# Reading a nanobody interface with SdhE

Our target was SdhE, an FAD assembly factor from Bacillota, in a sequence that may represent just one domain. The site spanned helices and adjoining loop residues, and mixed charged side chains with hydrophobic ones.

Here is the target: MNQENTSFEKQKKLIARRNALKLFFVRFPDEDPIFLENLSTKQYEELFDLLLLGKNLEEIKKAILDIA

And here is the starting nanobody: EVQLLESGGGLVQPGGSLRLSCAASGFTLDDFTMYWVRQAPGKGPEWVSTIWDGDGATYYADSVKGRFTISRDNSKNTLYLQMNSLRAEDTAVYYCAKGDGGATSIAGLYRGQGTLVTVSS

A model of the two together, with the target as the first chain:
């Protein structure tokens, strides 16, 4: 597929990321965001949902980073 | 080869201002999430600020929010940290750091040699 589909997917990820990070820093204003750099669009959407559900930082990291 | 060169540190009085610069080479600054990290004597590294790739969204640790501003000038491939209303607790070596998507901690980020900021009481 051409540039237009790639641009759409990139824009969708940027929106999901911005929404999730905005809410993340409302909840955890002093936490560095390094673990959030390399997430998929679905992972950013999941992060947003976990933040809305009031999950704590340890629960969020476990869910997003797939740490056993 | 990737290089980051910090400059602009120095001795400043409380309430003063400094602007730190970070000249990047070997990569396009705008393609990567970039960080400012600081390390006070005898302490571990502390996240200060981030500017995200793509949309350029900026984020700050609460301790510096409202006083520090991260920015970049893509035409000069240079990252900046404007520091206003400086306090003694801001005394540290300041590093710019490049995200690569693989680091899980600020200690793991690629960073430059640092520039010393001393805020005298």
């Amino acid at each position: 597929m051409n540039q237009e589909n790639t641009s759409f997917e990139k824009q969708k990820k940027l929106i999901a990321r911005r929404n999730a990070l905005k809410l993340f820093f409302v909840r955890f204003p002093d936490e560095d965001p390094i673990f959030l750099e390399n997430l998929s669009t679905k992972q950013y959407e999941e992060l947003f949902d976990l933040l809305l559900l009031g999950k704590n930082l340890e629960e969020i990291k476990k869910a997003i980073l797939d740490i056993a | 080869e990737v290089q980051l060169l910090e400059s602009g540190g120095g001795l400043v009085q409380p309430g003063g201002s400094l602007r730190l610069s970070c000249a990047a080479s070997g990569f396009t600054l705008d393609d990567f999430t970039m960080y400012w990290v600081r390390q006070a004597p005898g302490k571990g590294p502390e996240w200060v600020s981030t500017i995200w790739d793509g949309d350029g969204a900026t984020y700050y640790a609460d301790s510096v929010k409202g006083r520090f501003t991260i920015s970049r000038d893509n035409s000069k491939n240079t990252l900046y940290l404007q520091m206003n209303s400086l306090r003694a607790e801001d005394t540290a070596v300041y590093y710019c750091a490049k995200g690569d998507g693989g680091a899980t901690s600020i200690a793991g980020l690629y960073r430059g040699q640092g520039t010393l900021v001393t805020v005298s009481s």

Numbering runs sequentially along each chain, without an antibody scheme. Every structure and outcome here was computed, and would need confirming by experiment.

The target offered a basic patch at Arg17 and Arg18, hydrophobic surface at Leu21, Phe25, Pro33 and Ile34, and an acidic Glu37. The nanobody's CDR2 faced the arginines, CDR1 and CDR3 met Ile34 and Glu37, and framework Trp47 lay against the target's Phe25 and the loop from Asp30 to Pro33.

A script made each mutant from the best design so far, which I'll call the baseline. Replacements always refer to the binder. Try guessing each outcome as we go.

## 1. Across CDR2

We began with Trp52→Tyr, Asp53→Gln, Asp55→Met and Tyr59→Ser. Trp52 had touched the target's Arg17, Leu21, Pro33, Leu36 and Glu37, and Tyr59 its Leu21 and Phe25. Both aspartates had formed salt bridges with Arg17, and Asp55 also with Arg18.

Predicted affinity fell sharply, and no reliable pose emerged. Removing negative charge and aromatic surface together probably stripped away too much.

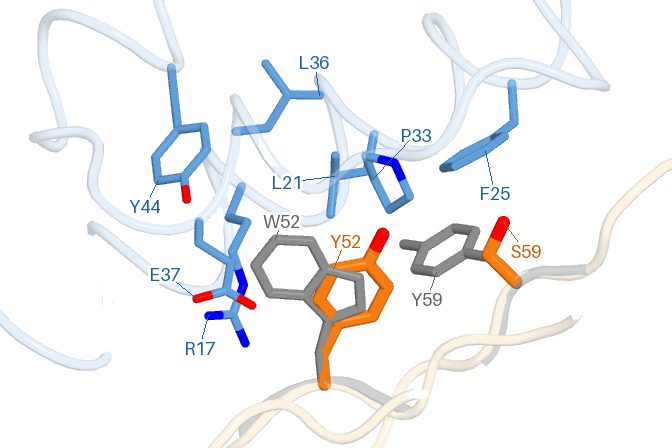
Trp52→Tyr and Tyr59→Ser on the earlier pose, with old side chains gray, new ones orange, and target residues including Arg17, Leu21 and Phe25 blue. Only one of the repeated predictions is pictured each time, with dashes for its possible hydrogen bonds; the text counts only contacts that most of the models share.

## 2. The aspartate pair

Next came Asp53→Ala and Asp55→Glu, at the residues paired with the target's basic patch.

This mutant was predicted to bind more weakly. Its placement was uncertain, but one charge had gone, and the longer glutamate may have positioned the other poorly.

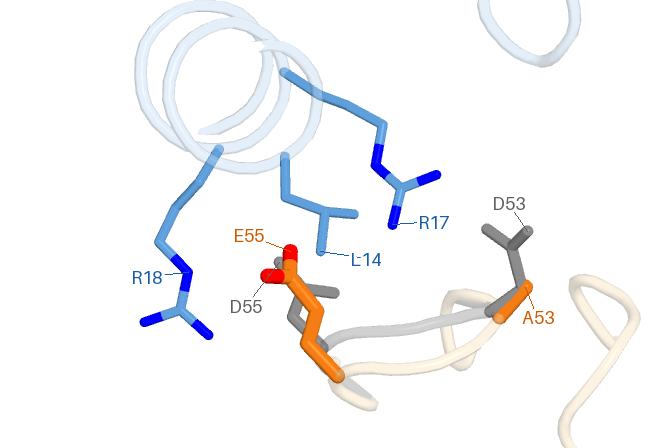
Asp53→Ala and Asp55→Glu on the earlier pose, beside target Leu14, Arg17 and Arg18.

## 3. Small changes in every CDR

This mutant combined Thr33→Ser, Tyr59→Phe, Gly99→Ala and Ala103→Val. Thr33 had rested against target Glu37, and Tyr59 against Leu21 and Phe25, while Gly99 and Ala103 had only grazed Glu37 and Ile34, respectively.

The set was predicted to be strongly deleterious, with no dependable structure to explain why. Even conservative replacements can disturb a loop, particularly at glycine, which adopts backbone shapes that other residues resist.

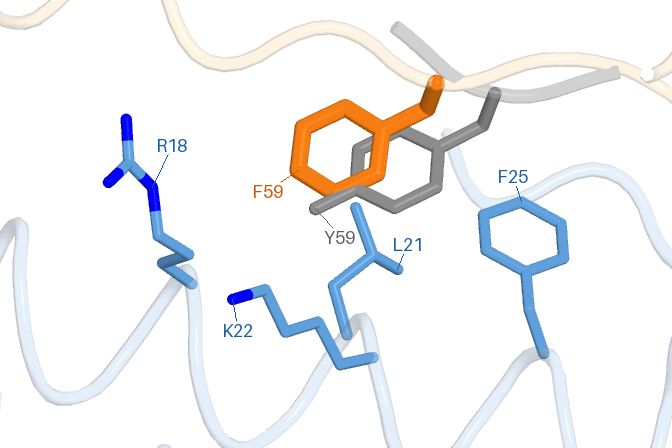
Tyr59→Phe near target Arg18, Leu21, Lys22 and Phe25.

## 4. Positions 57 and 99

Here Ala57→Lys accompanied Gly99→Ala. The original residues had lightly brushed the target's Arg18 and Glu37, respectively.

Predicted binding was greatly reduced, and the new contacts could not be assigned. Lysine might have repelled Arg18, or CDR3 might have needed its glycine; this pair could not separate those ideas.

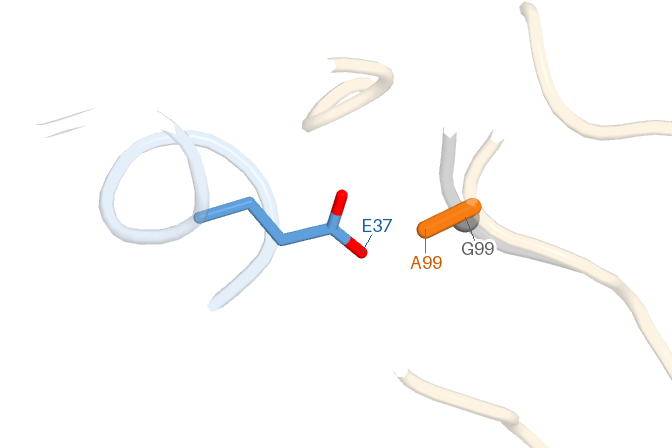
Gly99→Ala on the earlier pose, near target Glu37.

## 5. Around the target's Glu37

Now consider Tyr35→Asn with Gly99→Asp. Tyr35 had packed against target Ile34 and Glu37 and hydrogen-bonded to the latter, which Gly99 just reached.

The pair was predicted to be very harmful, leaving no credible pose. Asparagine probably lacked tyrosine's reach, while aspartate both displaced the flexible glycine and brought negative charge toward Glu37.

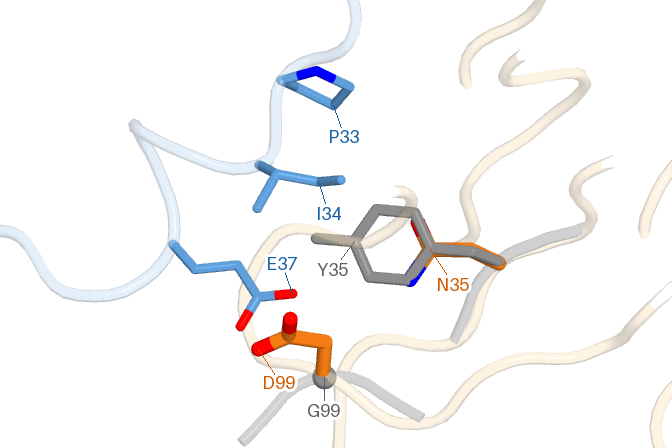
Tyr35→Asn and Gly99→Asp on the earlier pose, with target Pro33, Ile34 and Glu37.

## 6. Positions 33 and 57

Thr33→Arg and Ala57→Tyr enlarged two small residues, the first lying against target Glu37 and the second at the edge of Arg18.

Predicted affinity dropped steeply. You might have expected arginine to pair with Glu37, but no convincing arrangement appeared. Crowding at either position was a plausible cause.

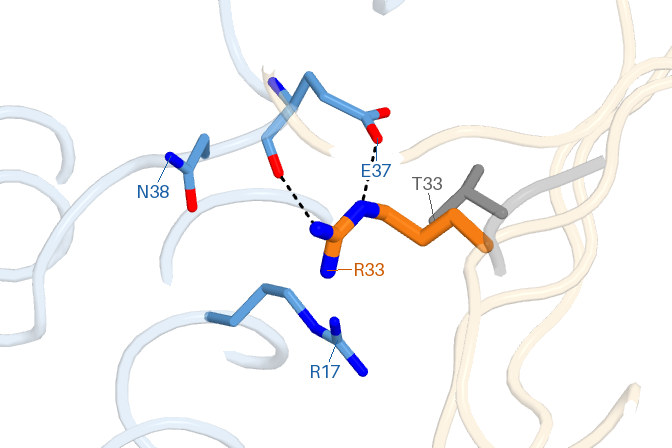
Thr33→Arg among target Arg17, Glu37 and Asn38.

## 7. CDR2 and position 108

This mutant carried Trp52→Phe, Asp53→Glu, Ala57→Leu and Gly108→Asp. Trp52 had spanned the site from target Arg17 to Glu37, Asp53 had held Arg17, and Ala57 had skimmed Arg18. Gly108 had no regular partner.

The combination was predicted to be roughly neutral, so the starting design remained the baseline. Phe52 touched Arg17 and Leu21, Glu53 preserved the bonds to Arg17, and Leu57 packed against Arg18. Binder Asp55 lost its Arg18 bridge but reached target Leu14, and Ala103 took over from Ile106 against target Ile34. Gains and losses apparently balanced.

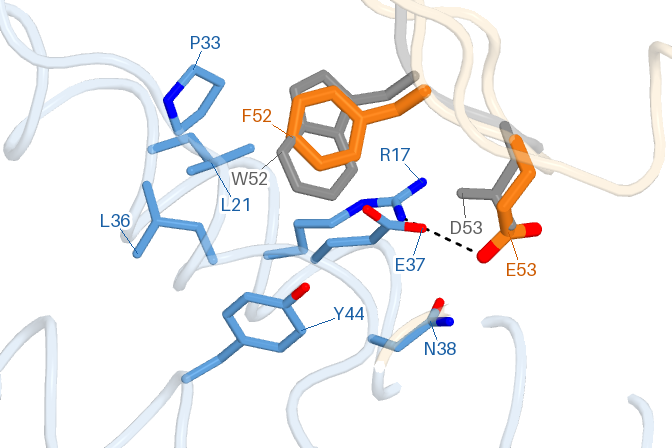
Trp52→Phe and Asp53→Glu with target residues including Arg17, Leu21 and Glu37.

## 8. Positions 52 and 103

Trp52→Phe returned, this time with Ala103→Ser. The tryptophan had contacted target Arg17, Leu21, Pro33, Leu36 and Glu37; the alanine had scarcely met Ile34.

Predicted binding was improved, and this became the baseline. Phe52 kept those partners except Leu36, Ser103 packed against Ile34 in place of binder Ile106, and Asp55 gained target Leu14. The smaller ring may have let the loops settle differently, although neither replacement was tested alone.

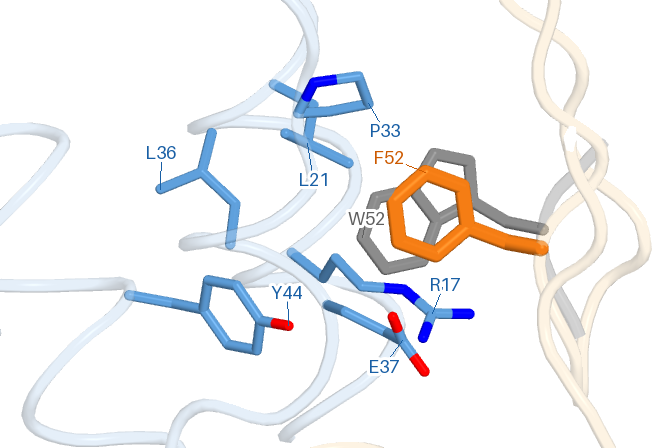
Trp52→Phe with target residues including Arg17, Leu21, Pro33 and Leu36.

## 9. Hydrophobic residues in CDR3

Next were Gly101→Leu and Ser103→Ile. The backbone of Gly101 had hydrogen-bonded to target Glu37, while Ser103 had leaned on Ile34.

This mutant was predicted to bind far more weakly and could not be placed reliably. Added bulk may have distorted the backbone that met Glu37.

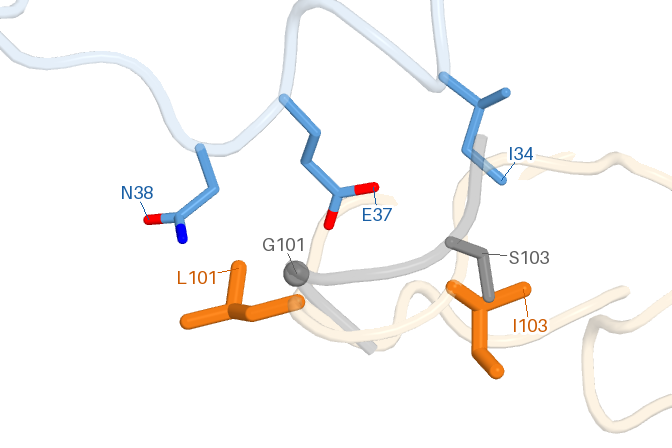
Gly101→Leu and Ser103→Ile beside target Ile34, Glu37 and Asn38.

## 10. Rings in CDR2 and CDR3

Here we had Phe52→Pro, Asp53→Glu, Ser103→Trp and Thr104→Tyr. On the target, Phe52 had covered Arg17, Leu21, Pro33 and Glu37, and Asp53 had bonded to Arg17. Ser103 had touched Ile34, with Thr104 grazing Ile34 and Leu65.

The predicted effect was severely deleterious, and the pose was unresolved. Glu53 had been tolerated earlier, so suspicion fell on proline's constrained backbone and lost aromatic packing, or on the large CDR3 rings.

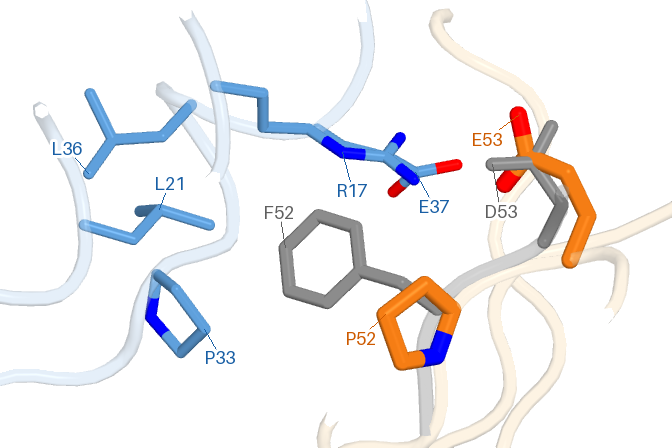
Phe52→Pro and Asp53→Glu on the earlier pose, near target Arg17, Leu21, Pro33 and Glu37.

## 11. CDR1 with positions 57 and 103

This mutant joined Asp30→Glu, Phe32→Tyr, Ala57→Leu and Ser103→Ala. The first two positions had no lasting target contact; Ala57 had brushed target Arg18, and Ser103 had packed against Ile34.

Predicted affinity fell. Leu57 met Arg18 and Ala103 retained Ile34, but binder Asp55 lost its Arg18 bridge, and Trp47 lost the target's Asp30. Those losses may have outweighed the new packing, though no single replacement could be blamed.

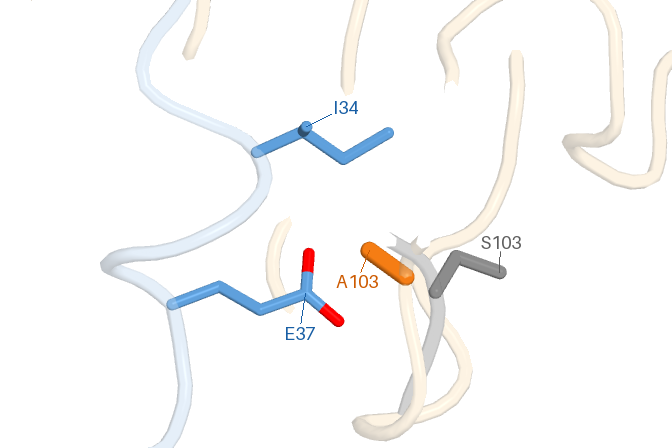
Ser103→Ala near target Ile34 and Glu37.

## 12. Tyrosine at 55

Asp55→Tyr came with Ser105→Asp. Asp55 had bridged to target Arg17 and Arg18 and touched Leu14, whereas Ser105 had made only glancing contact with Ile34.

Predicted binding was drastically reduced, with no trustworthy pose. The likely trouble was that a negative charge left the basic patch while another appeared beside a hydrophobic residue.

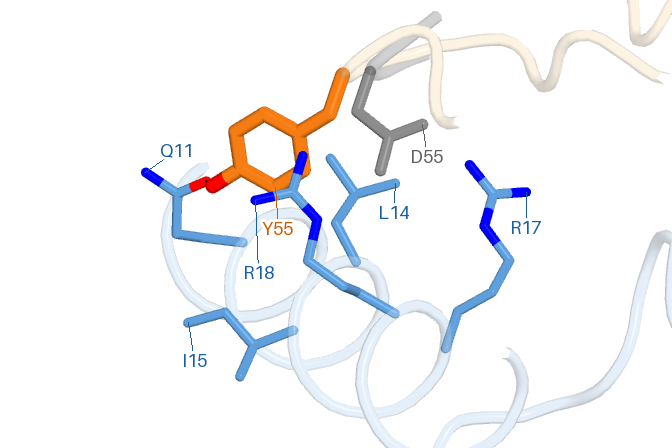
Asp55→Tyr with target residues including Leu14, Arg17 and Arg18.

## 13. Isoleucine at 55

Thr33→Asn and Asp55→Ile altered the packing against target Glu37 and the salt bridges to the arginines.

Together they were predicted to be highly harmful. The geometry remained uncertain, but isoleucine could not supply a salt bridge, and asparagine may have fitted less well than threonine.

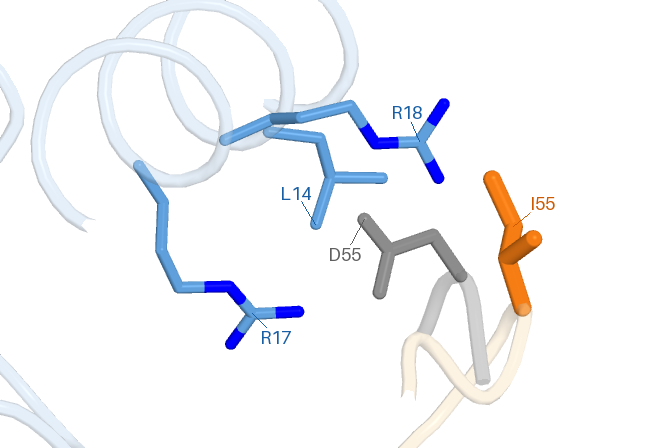
Asp55→Ile on the earlier pose, facing target Leu14, Arg17 and Arg18.

## 14. Serine at 55

What about a small polar residue? Asp55→Ser, at the target's basic patch, was paired with Ser105→Asp, on the fringe of its Ile34.

Again predicted affinity fell a long way, without a clear pose. Bulk at 55 could hardly explain this, which pointed toward the missing charge, although Asp105 remained another suspect.

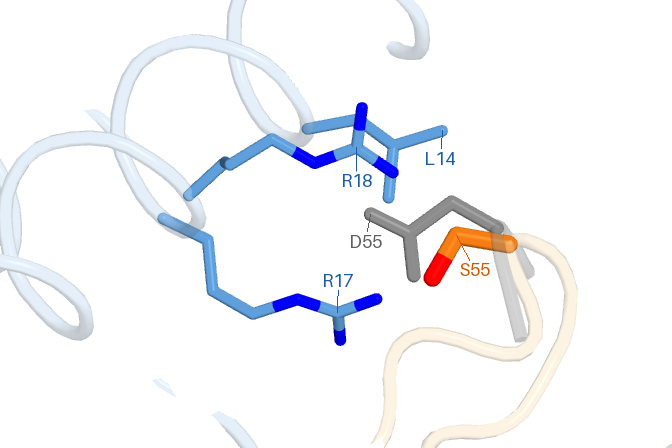
Asp55→Ser on the earlier pose, alongside target Leu14, Arg17 and Arg18.

## 15. Redistributing acidic residues

This mutant brought together Asp30→Glu, Asp53→Tyr, Gly56→Asp and Gly102→Asp. Only Asp53 had engaged the target steadily, through a salt bridge and a backbone hydrogen bond with Arg17.

The mutant was predicted to bind more tightly, and all four replacements entered the baseline. Tyr53 kept the backbone bond without the salt bridge, while the other three still had no persistent partners. Binder Asp55 lost target Leu14, and Asp100 lost a backbone bond to target Glu37. These contacts did not explain the gain, but they showed that a charge at 53 was dispensable here.

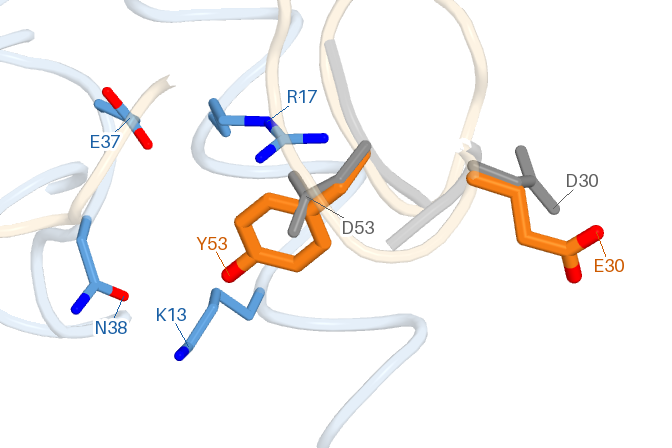
Asp53→Tyr and Asp30→Glu, shown with target Lys13, Arg17, Glu37 and Asn38.

## 16. Positions 57 and 107

Ala57→Leu reappeared, now with Ala107→Ser. Ala57 had only just reached target Arg18, and Ala107 had no stable contact.

The pair was predicted to be beneficial and was carried forward. Leu57 packed against Arg18, binder Asp55 again lost its bridge to that arginine, and Tyr53 gained a hydrogen bond to target Asn38. Leucine plausibly suited the hydrocarbon stem of arginine, but its mixed history suggested that its value depended on the accompanying replacements.

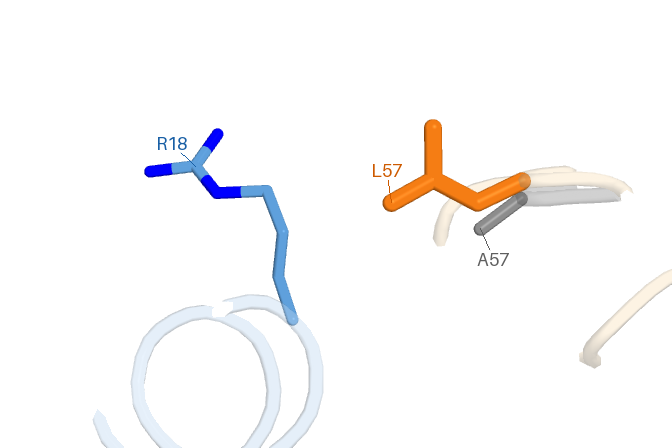
Ala57→Leu next to target Arg18.

## 17. Positions 32 and 103

Then came Phe32→Tyr and Ser103→Ala. Phe32 had no consistent partner, and Ser103 by now only skimmed target Ile34 and Phe35.

Predicted binding was essentially unchanged, and the baseline stayed. Tyr32 remained unengaged and Ala103 made the same light contacts, although Trp47 lost the target's Asp30. The serine hydroxyl apparently mattered little in this setting.

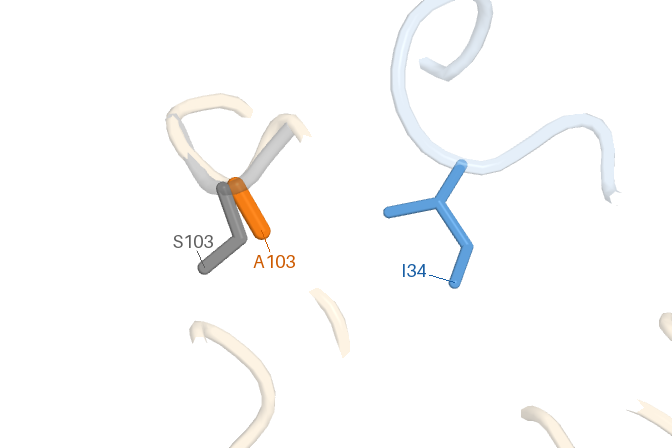
Ser103→Ala beside target Ile34.

## 18. Around the target's Ile34

Ile106→Thr and Leu109→Tyr changed two aliphatic residues that, in this baseline, both rested against target Ile34.

The mutant was predicted to bind much more weakly, and its contacts could not be established. A smaller, polar threonine and a larger tyrosine probably made a poorer hydrophobic cover for Ile34.

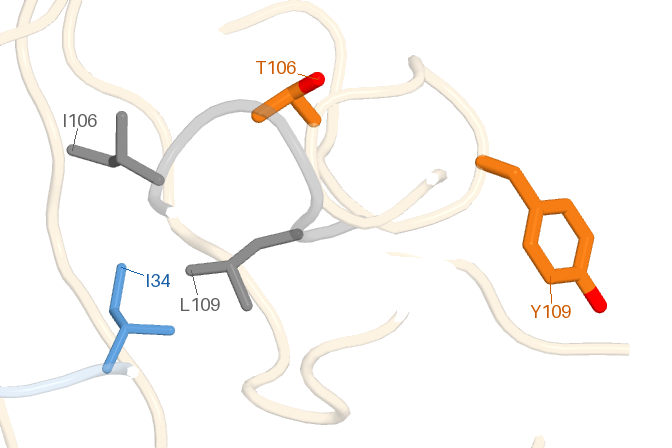
Ile106→Thr and Leu109→Tyr on the earlier pose, around target Ile34.

## What this target wanted

The overall best was mutant 16: EVQLLESGGGLVQPGGSLRLSCAASGFTLEDFTMYWVRQAPGKGPEWVSTIFYGDDLTYYADSVKGRFTISRDNSKNTLYLQMNSLRAEDTAVYYCAKGDGDSTSISGLYRGQGTLVTVSS

It carried Asp30→Glu, Trp52→Phe, Asp53→Tyr, Gly56→Asp, Ala57→Leu, Gly102→Asp, Ala103→Ser and Ala107→Ser. Its predicted binding was greatly improved over the start, with moderate confidence in the modelled interface.

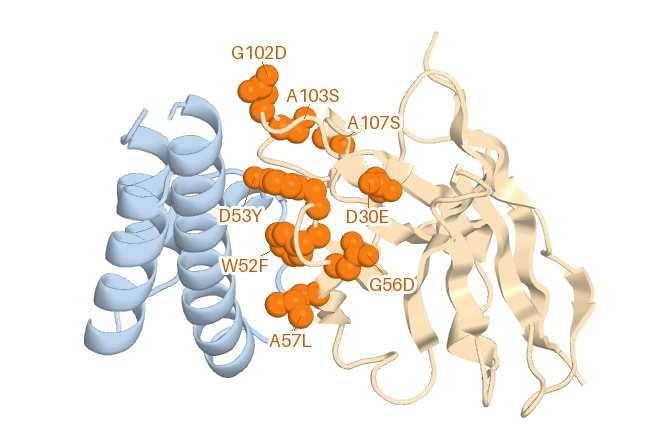
The whole final complex, with the target pale blue, the binder pale orange, and side chains that differ from the start as orange spheres.

So what should you take away? At the target's basic patch, the predictions favored Asp55 paired with Arg17, and Leu57 lying against Arg18. Tyr53 kept the backbone bond to Arg17 and, in the final model, hydrogen-bonded to target Lys13 and Asn38.

Across the target's Leu21, Phe25 and Pro33, the favored designs used aromatic rings at binder positions 47, 52 and 59, although Trp47 was never varied. Target Ile34 was covered by Tyr35 and the aliphatic Ile106 and Leu109, with Thr104 nearby against target Phe35 and Leu65. Target Glu37 was met by compact Thr33 and by hydrogen bonds from Tyr35 and the Gly101 backbone.

Because replacements always came in groups, these preferences remained inferences. With that caution, the predictions argued against replacing Asp55, Thr33 or the tyrosines at 35 and 59, adding side chains at Gly99 or Gly101, and putting bulk at 103 or negative charge at 105. They favored an acid facing Arg17, aromatic packing through the middle, and a close hydrophobic fit around Ile34.